# Substitutions at an antibody interface with a PTS sugar transporter subunit IIB

An arginine in a surface loop, flanked by helices, marked the site at which an antibody Fv met this target, the PTS sugar transporter subunit IIB from Erysipelothrix sp. Binding was predicted by computer, so all structures and outcomes were modelled, not measured.

Target sequence: MIKILCACASGAGSSLLMEMATKKALKSLGVSDSDMKVDHCPLGEAKGQYKQYDALLVGKNFADGSDFVKIAESGFPVLGIRNMMSKDEIAAAIDASGILK

Starting design: VH: EVQLQESGPSLVKPSQTLSLTCSVTGDSIDSKLWSWIRKFPGNKLEYMGYILNDEDTFYHPSLKSRISITRDTSKNQYYLQLNSVTTEDTATYYCASDDDDVWGAGTTVTVSS VL: DIVLTQSPATLSVTPGDSVSLSCRASQSVGLFLHWYQQKSHESPRLLIKYAKMRVSGIPSRFSGSGSGTDFTLSINSVETEDFGMYFCQQDYKLHSTFGGGTKLEIK

A model of the two together, with the target as the first chain:
């Protein structure tokens, strides 16, 4: 089971598209639907939830924020994504992070 | 299916403002990331910046004081404005869609007295 | 800035040769490295994205490899249509940068 949390500032519509892109990215990396869990939350709630997951995806503009830097410095995978609707970008970020190896 | 076309002046005088338009067909500009790239004489490429669907922008740090990227969804166009140009801004300017991996044909702009 | 150094600057080959073009990043870019071809009087064309993903419609003789700082574009059995400029680009940082290019020319 691979568990991904997407932290976003946007409304419900973009949250759905971001989850769909992340699921497609995991499938393109060989993860079956039954072996993935993809959730989203507001940016401010990520620091209270991220430990339940294997990686945190966040907009690249926000990845340098103090909360996310602290999470990354603890050794937890924090992946900055420029286009949160891009399956290929998300797949590259997950692949490069090594969380599936 | 998605096509991009640059338009604007081919010659601009130093200290003036360079203004270019990118016209987009085959998709709405509301939903994607739209960028400007330029190629200098000598084959050097520079990523100038982009605009997102929420009008959030990113600009190359060396250009930040004089660049503006904007859009008009009613015309399905986005724009580059570069203030206070010098001869070093002479380049071919491209608009591009990162999501579709599509580039415009490019427009050559010369900055000269 | 992340600097991308491409080598060689010029590569002279005969059609049918197989070649490798190098792109080296000044710091790790993970897999966020892309390869473009630009022929005279044309717009850049994306060949490979995210180090190894060949774009739809690109011939299978093009392939990409590498991660982190060292990346290679390989062309197996160069065809006459392949001559032109090749650029790498990173977008690991918001401030995206391009390499200086490799010119592939006929010997």
């Amino acid at each position: 089971m691979i568990k991904i949390l997407c932290a976003c500032a946007s409304g419900a519509g973009s949250s759905l598209l971001m989850e769909m892109a992340t699921k497609k990215a995991l499938k393109s990396l060989g993860v079956s639907d039954s072996d993935m869990k993809v959730d989203h939350c507001p940016l401010g709630e990520a620091k209270g939830q991220y430990k339940q997951y294997d990686a945190l995806l966040v907009g690249k503009n926000f990845a340098d924020g103090s909360d996310f830097v602290k999470i990354a410095e603890s050794g937890f995978p924090v992946l900055g994504i420029r286009n949160m609707m891009s399956k290929d970008e998300i797949a590259a970020a997950i692949d490069a992070s090594g969380i599936l190896k | 299916e998605v096509q991009l076309q640059e338009s604007g002046p081919s010659l601009v005088k130093p200290s003036q403002t360079l203004s270019l338009t990118c016209s987009v067909t085959g998709d709405s500009i509301d939903s994607k990331l739209w960028s400007w790239i330029r190629k200098f004489p000598g084959n050097k490429l520079e990523y100038m910046g982009y605009i997102l669907n929420d009008e959030d922008t990113f600009y190359h740090p060396s250009l930040k004081s004089r660049i503006s990227i904007t859009r008009d969804t009613s015309k399905n166009q986005y724009y580059l404005q570069l203030n206070s140009v010098t001869t070093e801004d002479t380049a071919t300017y491209y608009c591009a869609s990162d999501d579709d991996d599509v580039w415009g044909a490019g427009t050559t702009v010369t900055v000269s007295s | 800035d992340i600097v991308l150094t491409q080598s060689p600057a010029t590569l002279s080959v005969t059609p049918g040769d197989s070649v490798s073009l190098s792109c080296r990043a000044s710091q790790s870019v993970g897999l966020f490295l892309h390869w473009y071809q630009q022929k005279s009087h044309e717009s850049p064309r994306l060949l490979i994205k995210y180090a190894k993903m060949r774009v739809s419609g690109i011939p299978s003789r093009f392939s990409g490899s590498g991660s982190g700082t060292d990346f290679t574009l390989s062309i197996n059995s160069v065809e006459t249509e392949d001559f032109g400029m090749y650029f790498c680009q990173q977008d690991y940082k918001l401030h995206s940068t391009f390499g200086g290019g490799t010119k592939l020319e006929i010997k």

Numbering ran sequentially along each chain. Binder residues are labelled heavy or light, and unlabelled residues belong to the target. The arginine, R82, initially formed salt bridges with heavy D98 and light D91, while the light chain also lay along the helix from D88 to A96. Each step was made on, and compared with, the incumbent, the best design up to that point.

## Around R82 and K60

The first step was heavy L33→F + heavy Y50→D + light F32→W + light Y92→V. Both heavy residues had packed on R82, light F32 had rested on E89, A92 and A93, and light Y92 had made a backbone hydrogen bond with K60. The variant ranked far worse. It could not be placed reliably on the target, and no single substitution could be blamed.

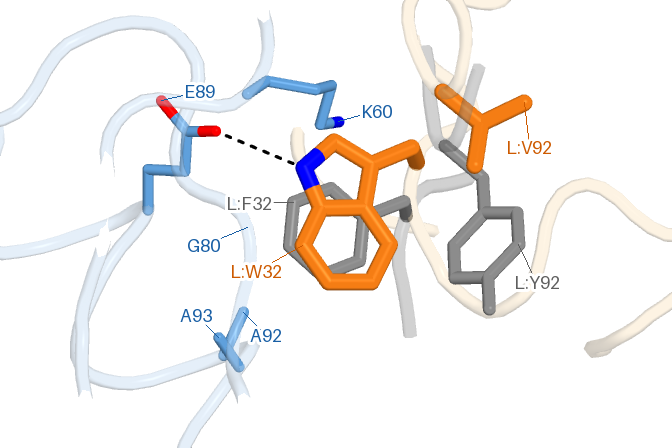
Light F32→W + light Y92→V near K60, E89, A92 and A93, with old side chains gray, new ones orange and target residues blue. In every panel, a dashed line is a polar contact in that particular model; the text counts only contacts that most of the models share.

Light Y92→F removed only the hydroxyl from the residue bonded to K60. The ranking was essentially unchanged. The backbone hydrogen bond persisted, suggesting that the hydroxyl contributed little.

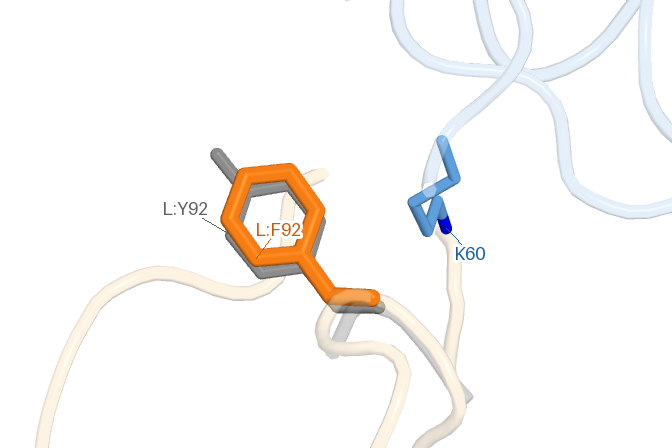
Light Y92→F beside K60.

Next came heavy Y50→W + heavy D98→Y + light Y50→K + light D91→W. Heavy Y50 had packed on R82, both aspartates had paired with its charge, light D91 had also made a backbone hydrogen bond with K60, and light Y50 had covered D88, E89 and A92. This combination was expected to hurt binding badly. No dependable pose emerged. Removing both acidic partners of R82 was a plausible cause, but the effects could not be separated.

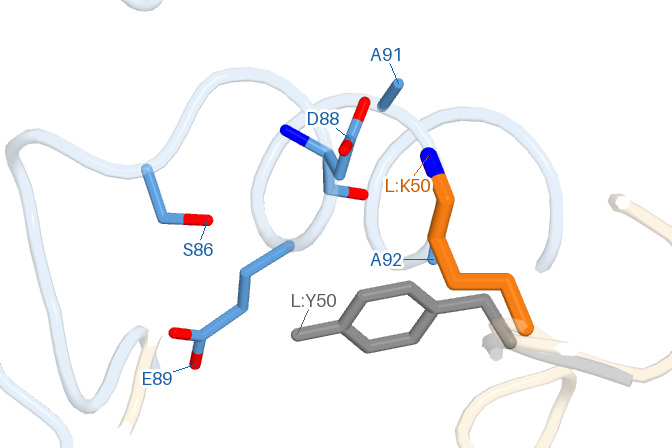
Light Y50→K near D88, E89 and A92, with the variant laid onto the earlier design's pose.

## The heavy-chain edge near M85

Heavy N53→H altered a CDR-H2 residue that had no steady contact with the target. It ranked far better and became the incumbent. The histidine only grazed S14 and M85, while heavy L33 gained packing on N83. A subtle reseating of the heavy chain may have contributed, but these contacts did not explain so large a gain.

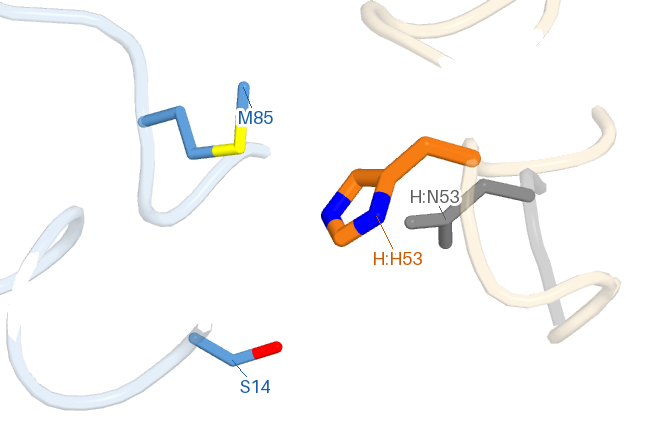
Heavy N53→H near S14 and M85.

## CDR-L2 and D88

Light M53→R put a positive charge where methionine had packed on D88. The design ranked far worse. Although the arginine formed a salt bridge with D88, light L31 lost its packing on A92 and light K52 lost its salt bridge with D95. The new pairing may have shifted the light chain along the helix, and a charge next to light K49 and light K52 may also have been unfavorable.

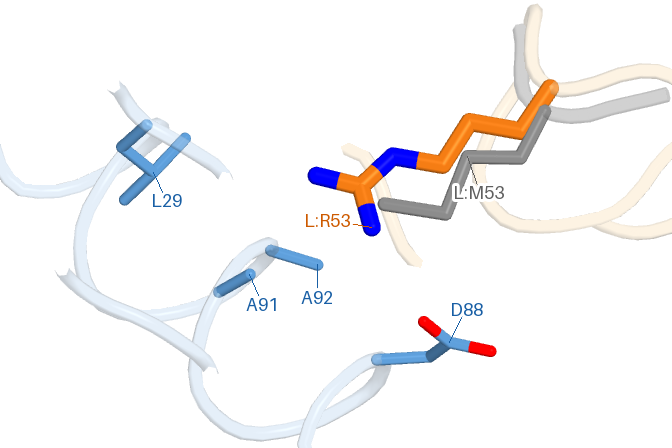
Light M53→R near D88, A91 and A92.

Light Y50→K was then made alone, replacing the ring that lay across D88, E89 and A92. It was expected to hurt binding severely. The complex no longer had a reliable pose. Despite the nearby acids, a flexible lysine apparently could not stand in for a broad aromatic surface, and this substitution could by itself have accounted for the result of the earlier combination that contained it.

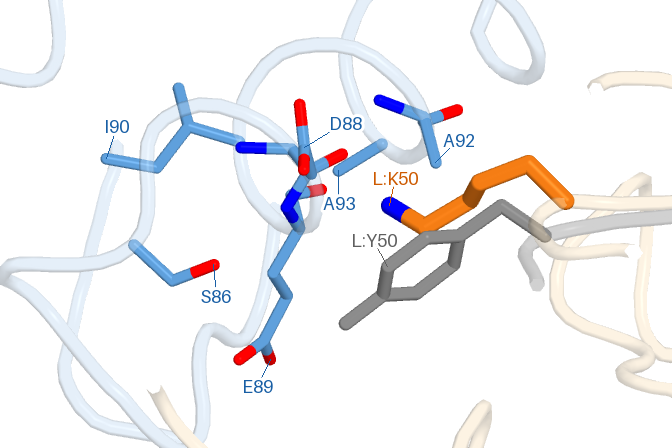
Light Y50→K near D88, E89, A92 and A93, with the variant laid onto the earlier design's pose.

## The rim of the site

The following step combined heavy S31→L + heavy D56→I + heavy D99→N + light M53→L. Heavy S31 had made no steady contact, and heavy D56, originally hydrogen-bonded to N61, by then only brushed it. Heavy D99 had hydrogen-bonded to N83, and light M53 had packed on D88. The set ranked plainly better and was carried forward as the incumbent.

Heavy L31 now packed on L17 and heavy I56 on F62, while heavy N99 and light L53 kept their predecessors' contacts. N61 gained a hydrogen bond with heavy Y50 and a backbone hydrogen bond with heavy T57. Covering hydrophobic target residues with aliphatic side chains was a likely source of the gain, although no substitution was isolated.

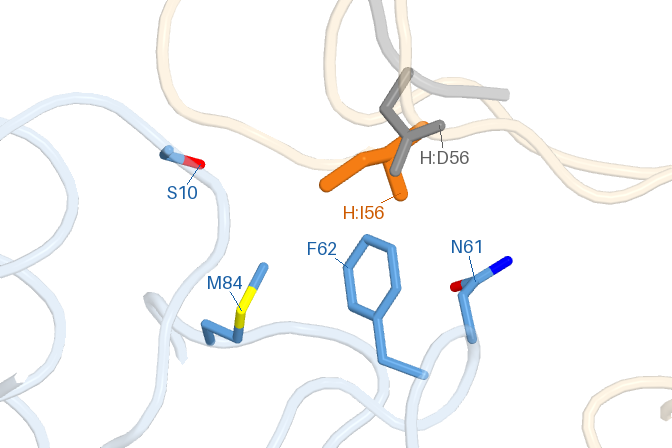
Heavy D56→I near N61, F62 and M84.

Heavy E55→L replaced an acid that had no lasting contact with the target. The variant ranked level with the incumbent. The leucine found no partner either, so the added hydrophobic surface presumably had nothing to cover.

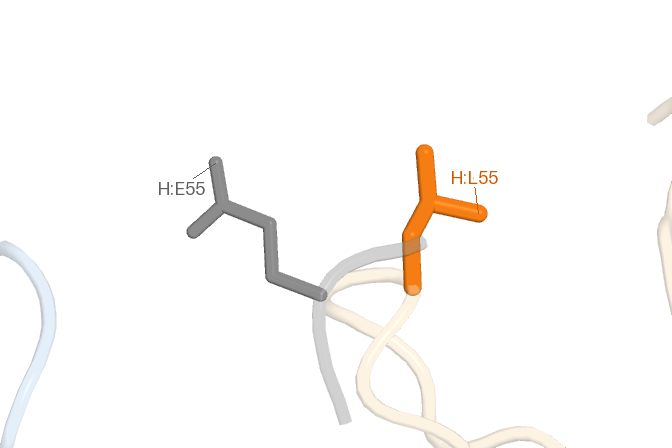
Heavy E55→L, with no target residue close enough to be drawn.

## CDR-L1 and the helix face

Light F32→L shrank the side chain that packed on E89, A92 and A93. The result ranked plainly worse. Leucine made only glancing contact with K60 and A92. Alanines leave a flat, shallow helix surface, which the phenyl ring probably covered better than a shorter, branched side chain could.

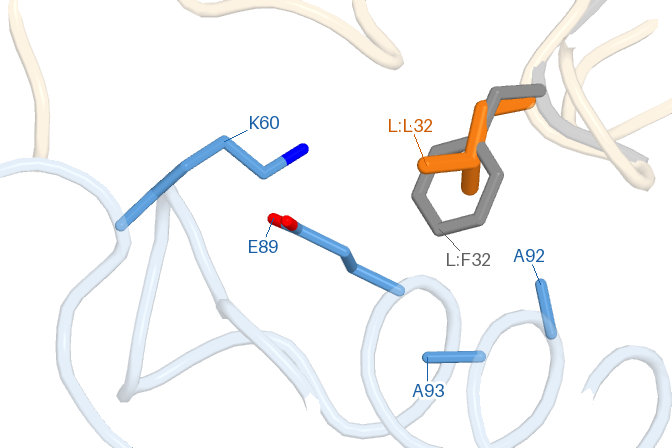
Light F32→L near K60, E89, A92 and A93.

## The R82–N83 loop

Heavy L33→D placed an acid where leucine had packed on R82 and N83. This was expected to hurt binding greatly. The aspartate did form a salt bridge with R82, which also gained a hydrogen bond from heavy Y47 and packing from heavy D98. However, heavy L31 left L17, and heavy Y50 and heavy T57 lost their hydrogen bonds with N61. The arginine already had acidic partners, and the leucine's nonpolar packing seemed more valuable, perhaps because it seated the heavy chain for its other contacts.

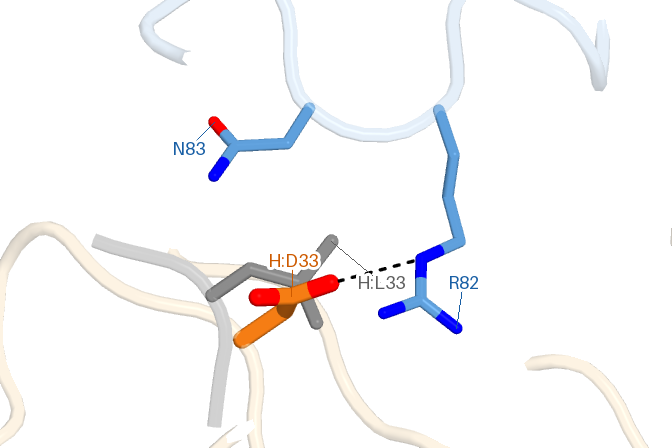
Heavy L33→D beside R82 and N83.

Heavy L33→N + heavy T57→V + heavy N99→R + light L53→P followed. In that order, the old residues had packed on R82 and N83, made a backbone hydrogen bond with N61, hydrogen-bonded to N83, and packed on D88. The combination ranked far worse.

Heavy N33 hydrogen-bonded to the backbone of R82, but the other new residues held no steady contact. Heavy L31 again left L17, heavy Y50 lost its bond with N61, and light K49 stopped packing on D88. The heavy-chain losses resembled those seen with heavy L33→D, consistent with a cost for polarity at that position, though any of the substitutions could have contributed.

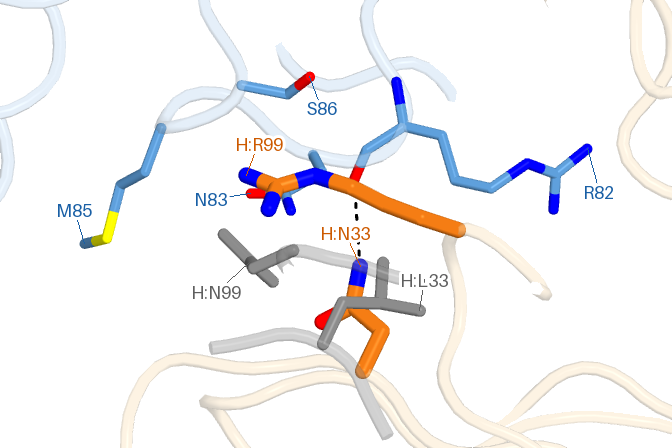
Heavy L33→N + heavy N99→R near R82, N83, M85 and S86.

## Beside D95 and N61

Light K52→R exchanged the lysine paired with D95 for another basic residue. It was expected neither to help nor to hurt. The arginine made only slight contact with D95, which suggested that this salt bridge was not essential.

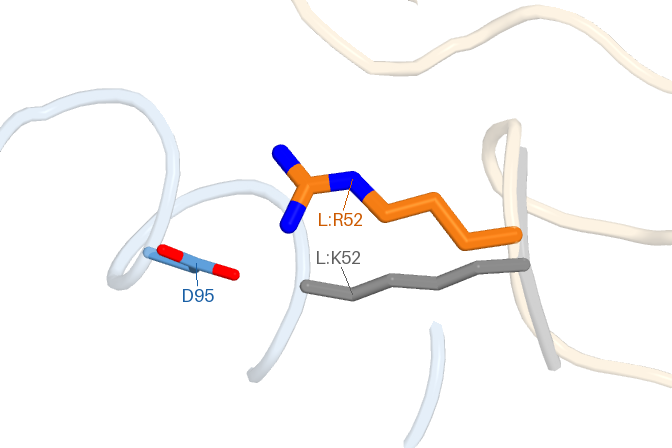
Light K52→R beside D95.

Heavy T57→L changed a residue that met N61 through a backbone hydrogen bond. The ranking held steady. The bond survived, as was reasonable for an interaction that did not rely on the threonine side chain.

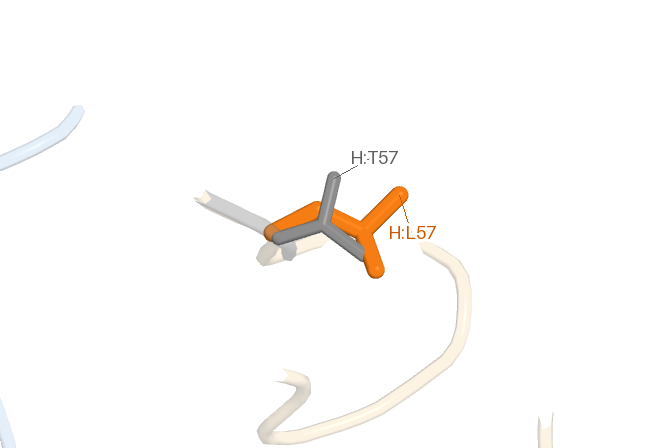
Heavy T57→L, with no target residue close enough to be drawn.

## Across R82 and the neighboring helix

Another step joined heavy D98→M + light L31→I + light Y50→F + light L94→E. Heavy D98 had formed a salt bridge with R82. Light L31 had packed on A92, D95 and A96, light Y50 on D88, E89 and A92, and light L94 on K60, N61 and R82. The variant ranked far worse. Its placement on the target was too uncertain to assign contacts. Losing an acid and charging a packing residue around R82 were plausible causes, but the conservative substitutions could not be cleared.

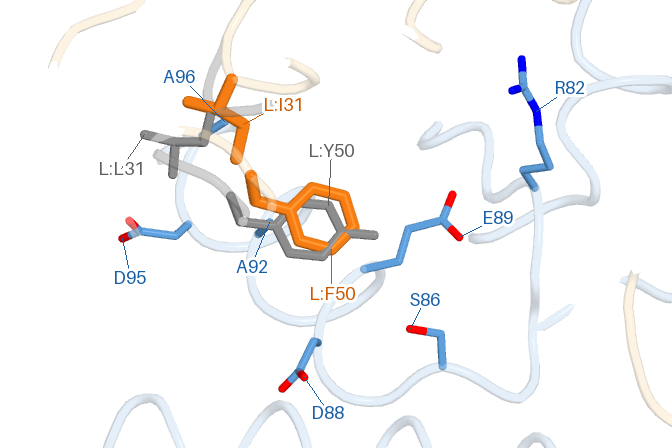
Light Y50→F + light L31→I near D88, E89, A92, D95 and A96.

Heavy D98→E lengthened the acid paired with R82. Predicted binding stayed about the same. The salt bridge remained and heavy Y47 gained a hydrogen bond with R82, so the position appeared to accommodate either carboxylate.

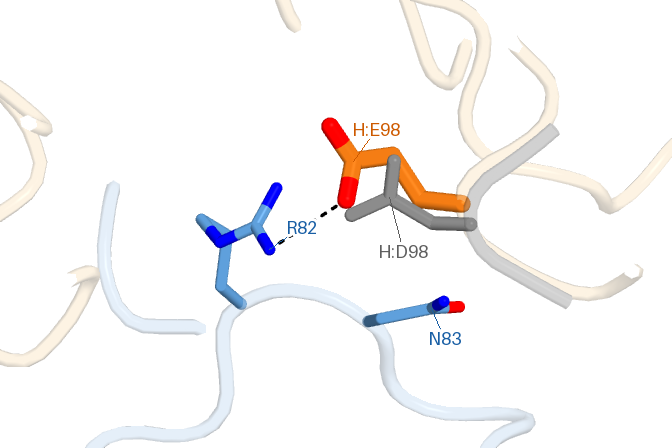
Heavy D98→E near R82 and N83.

## The outer edge of CDR-H1

Heavy D30→A removed a charge that had no steady partner on the target. It made no appreciable difference to the ranking. The alanine also stayed clear of the target, consistent with a position outside the interface.

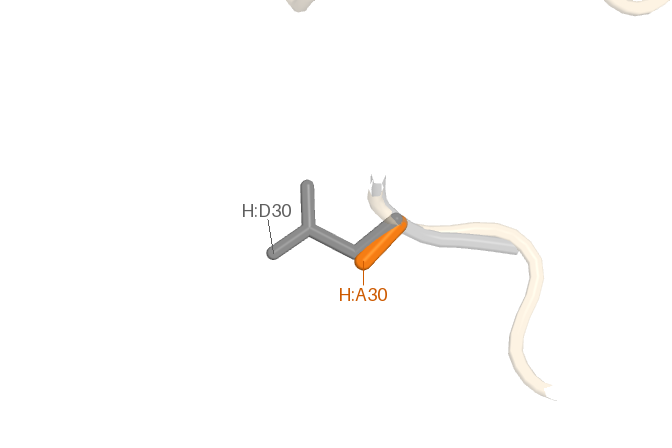
Heavy D30→A, with no target residue close enough to be drawn.

## What the predictions favored

The best design carried heavy S31→L + heavy N53→H + heavy D56→I + heavy D99→N + light M53→L. It ranked far better than the start and had a confidently predicted interface.

Final design: VH: EVQLQESGPSLVKPSQTLSLTCSVTGDSIDLKLWSWIRKFPGNKLEYMGYILHDEITFYHPSLKSRISITRDTSKNQYYLQLNSVTTEDTATYYCASDNDDVWGAGTTVTVSS VL: DIVLTQSPATLSVTPGDSVSLSCRASQSVGLFLHWYQQKSHESPRLLIKYAKLRVSGIPSRFSGSGSGTDFTLSINSVETEDFGMYFCQQDYKLHSTFGGGTKLEIK

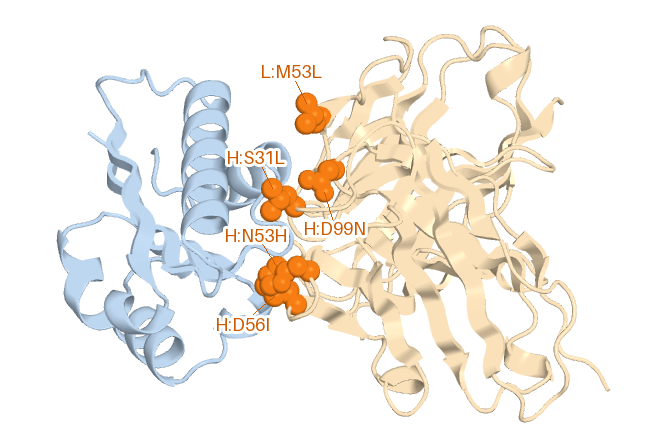
The whole final complex, with the target pale blue, the binder pale orange and the side chains that differ from the start as orange spheres.

The predictions favored surrounding R82 with both charge and packing. Heavy D98, where glutamate served about equally well, and light D91 supplied the acids, while heavy L33, heavy Y50 and light L94 supplied the packing. On the helix from D88 to A96, they favored aromatic rings at light F32 and light Y50, supported by light L31, light L53 and the salt bridge from light K49 to D88.

At the rim, histidine was strongly preferred to asparagine at heavy position 53. The best design also set heavy L31, heavy L52 and heavy I56 against L17, M84 and F62, respectively, and kept hydrogen bonds with K60, N61 and N83, although these contacts were not tested individually. Substitutions that preserved a backbone bond or lay outside the interface changed little.

Above all, the predictions argued against trading a packing side chain for a charged one, even beside an opposite charge on the target. Heavy L33→D, light M53→R and light Y50→K each ranked far worse alone, and the first two did so despite forming a new salt bridge.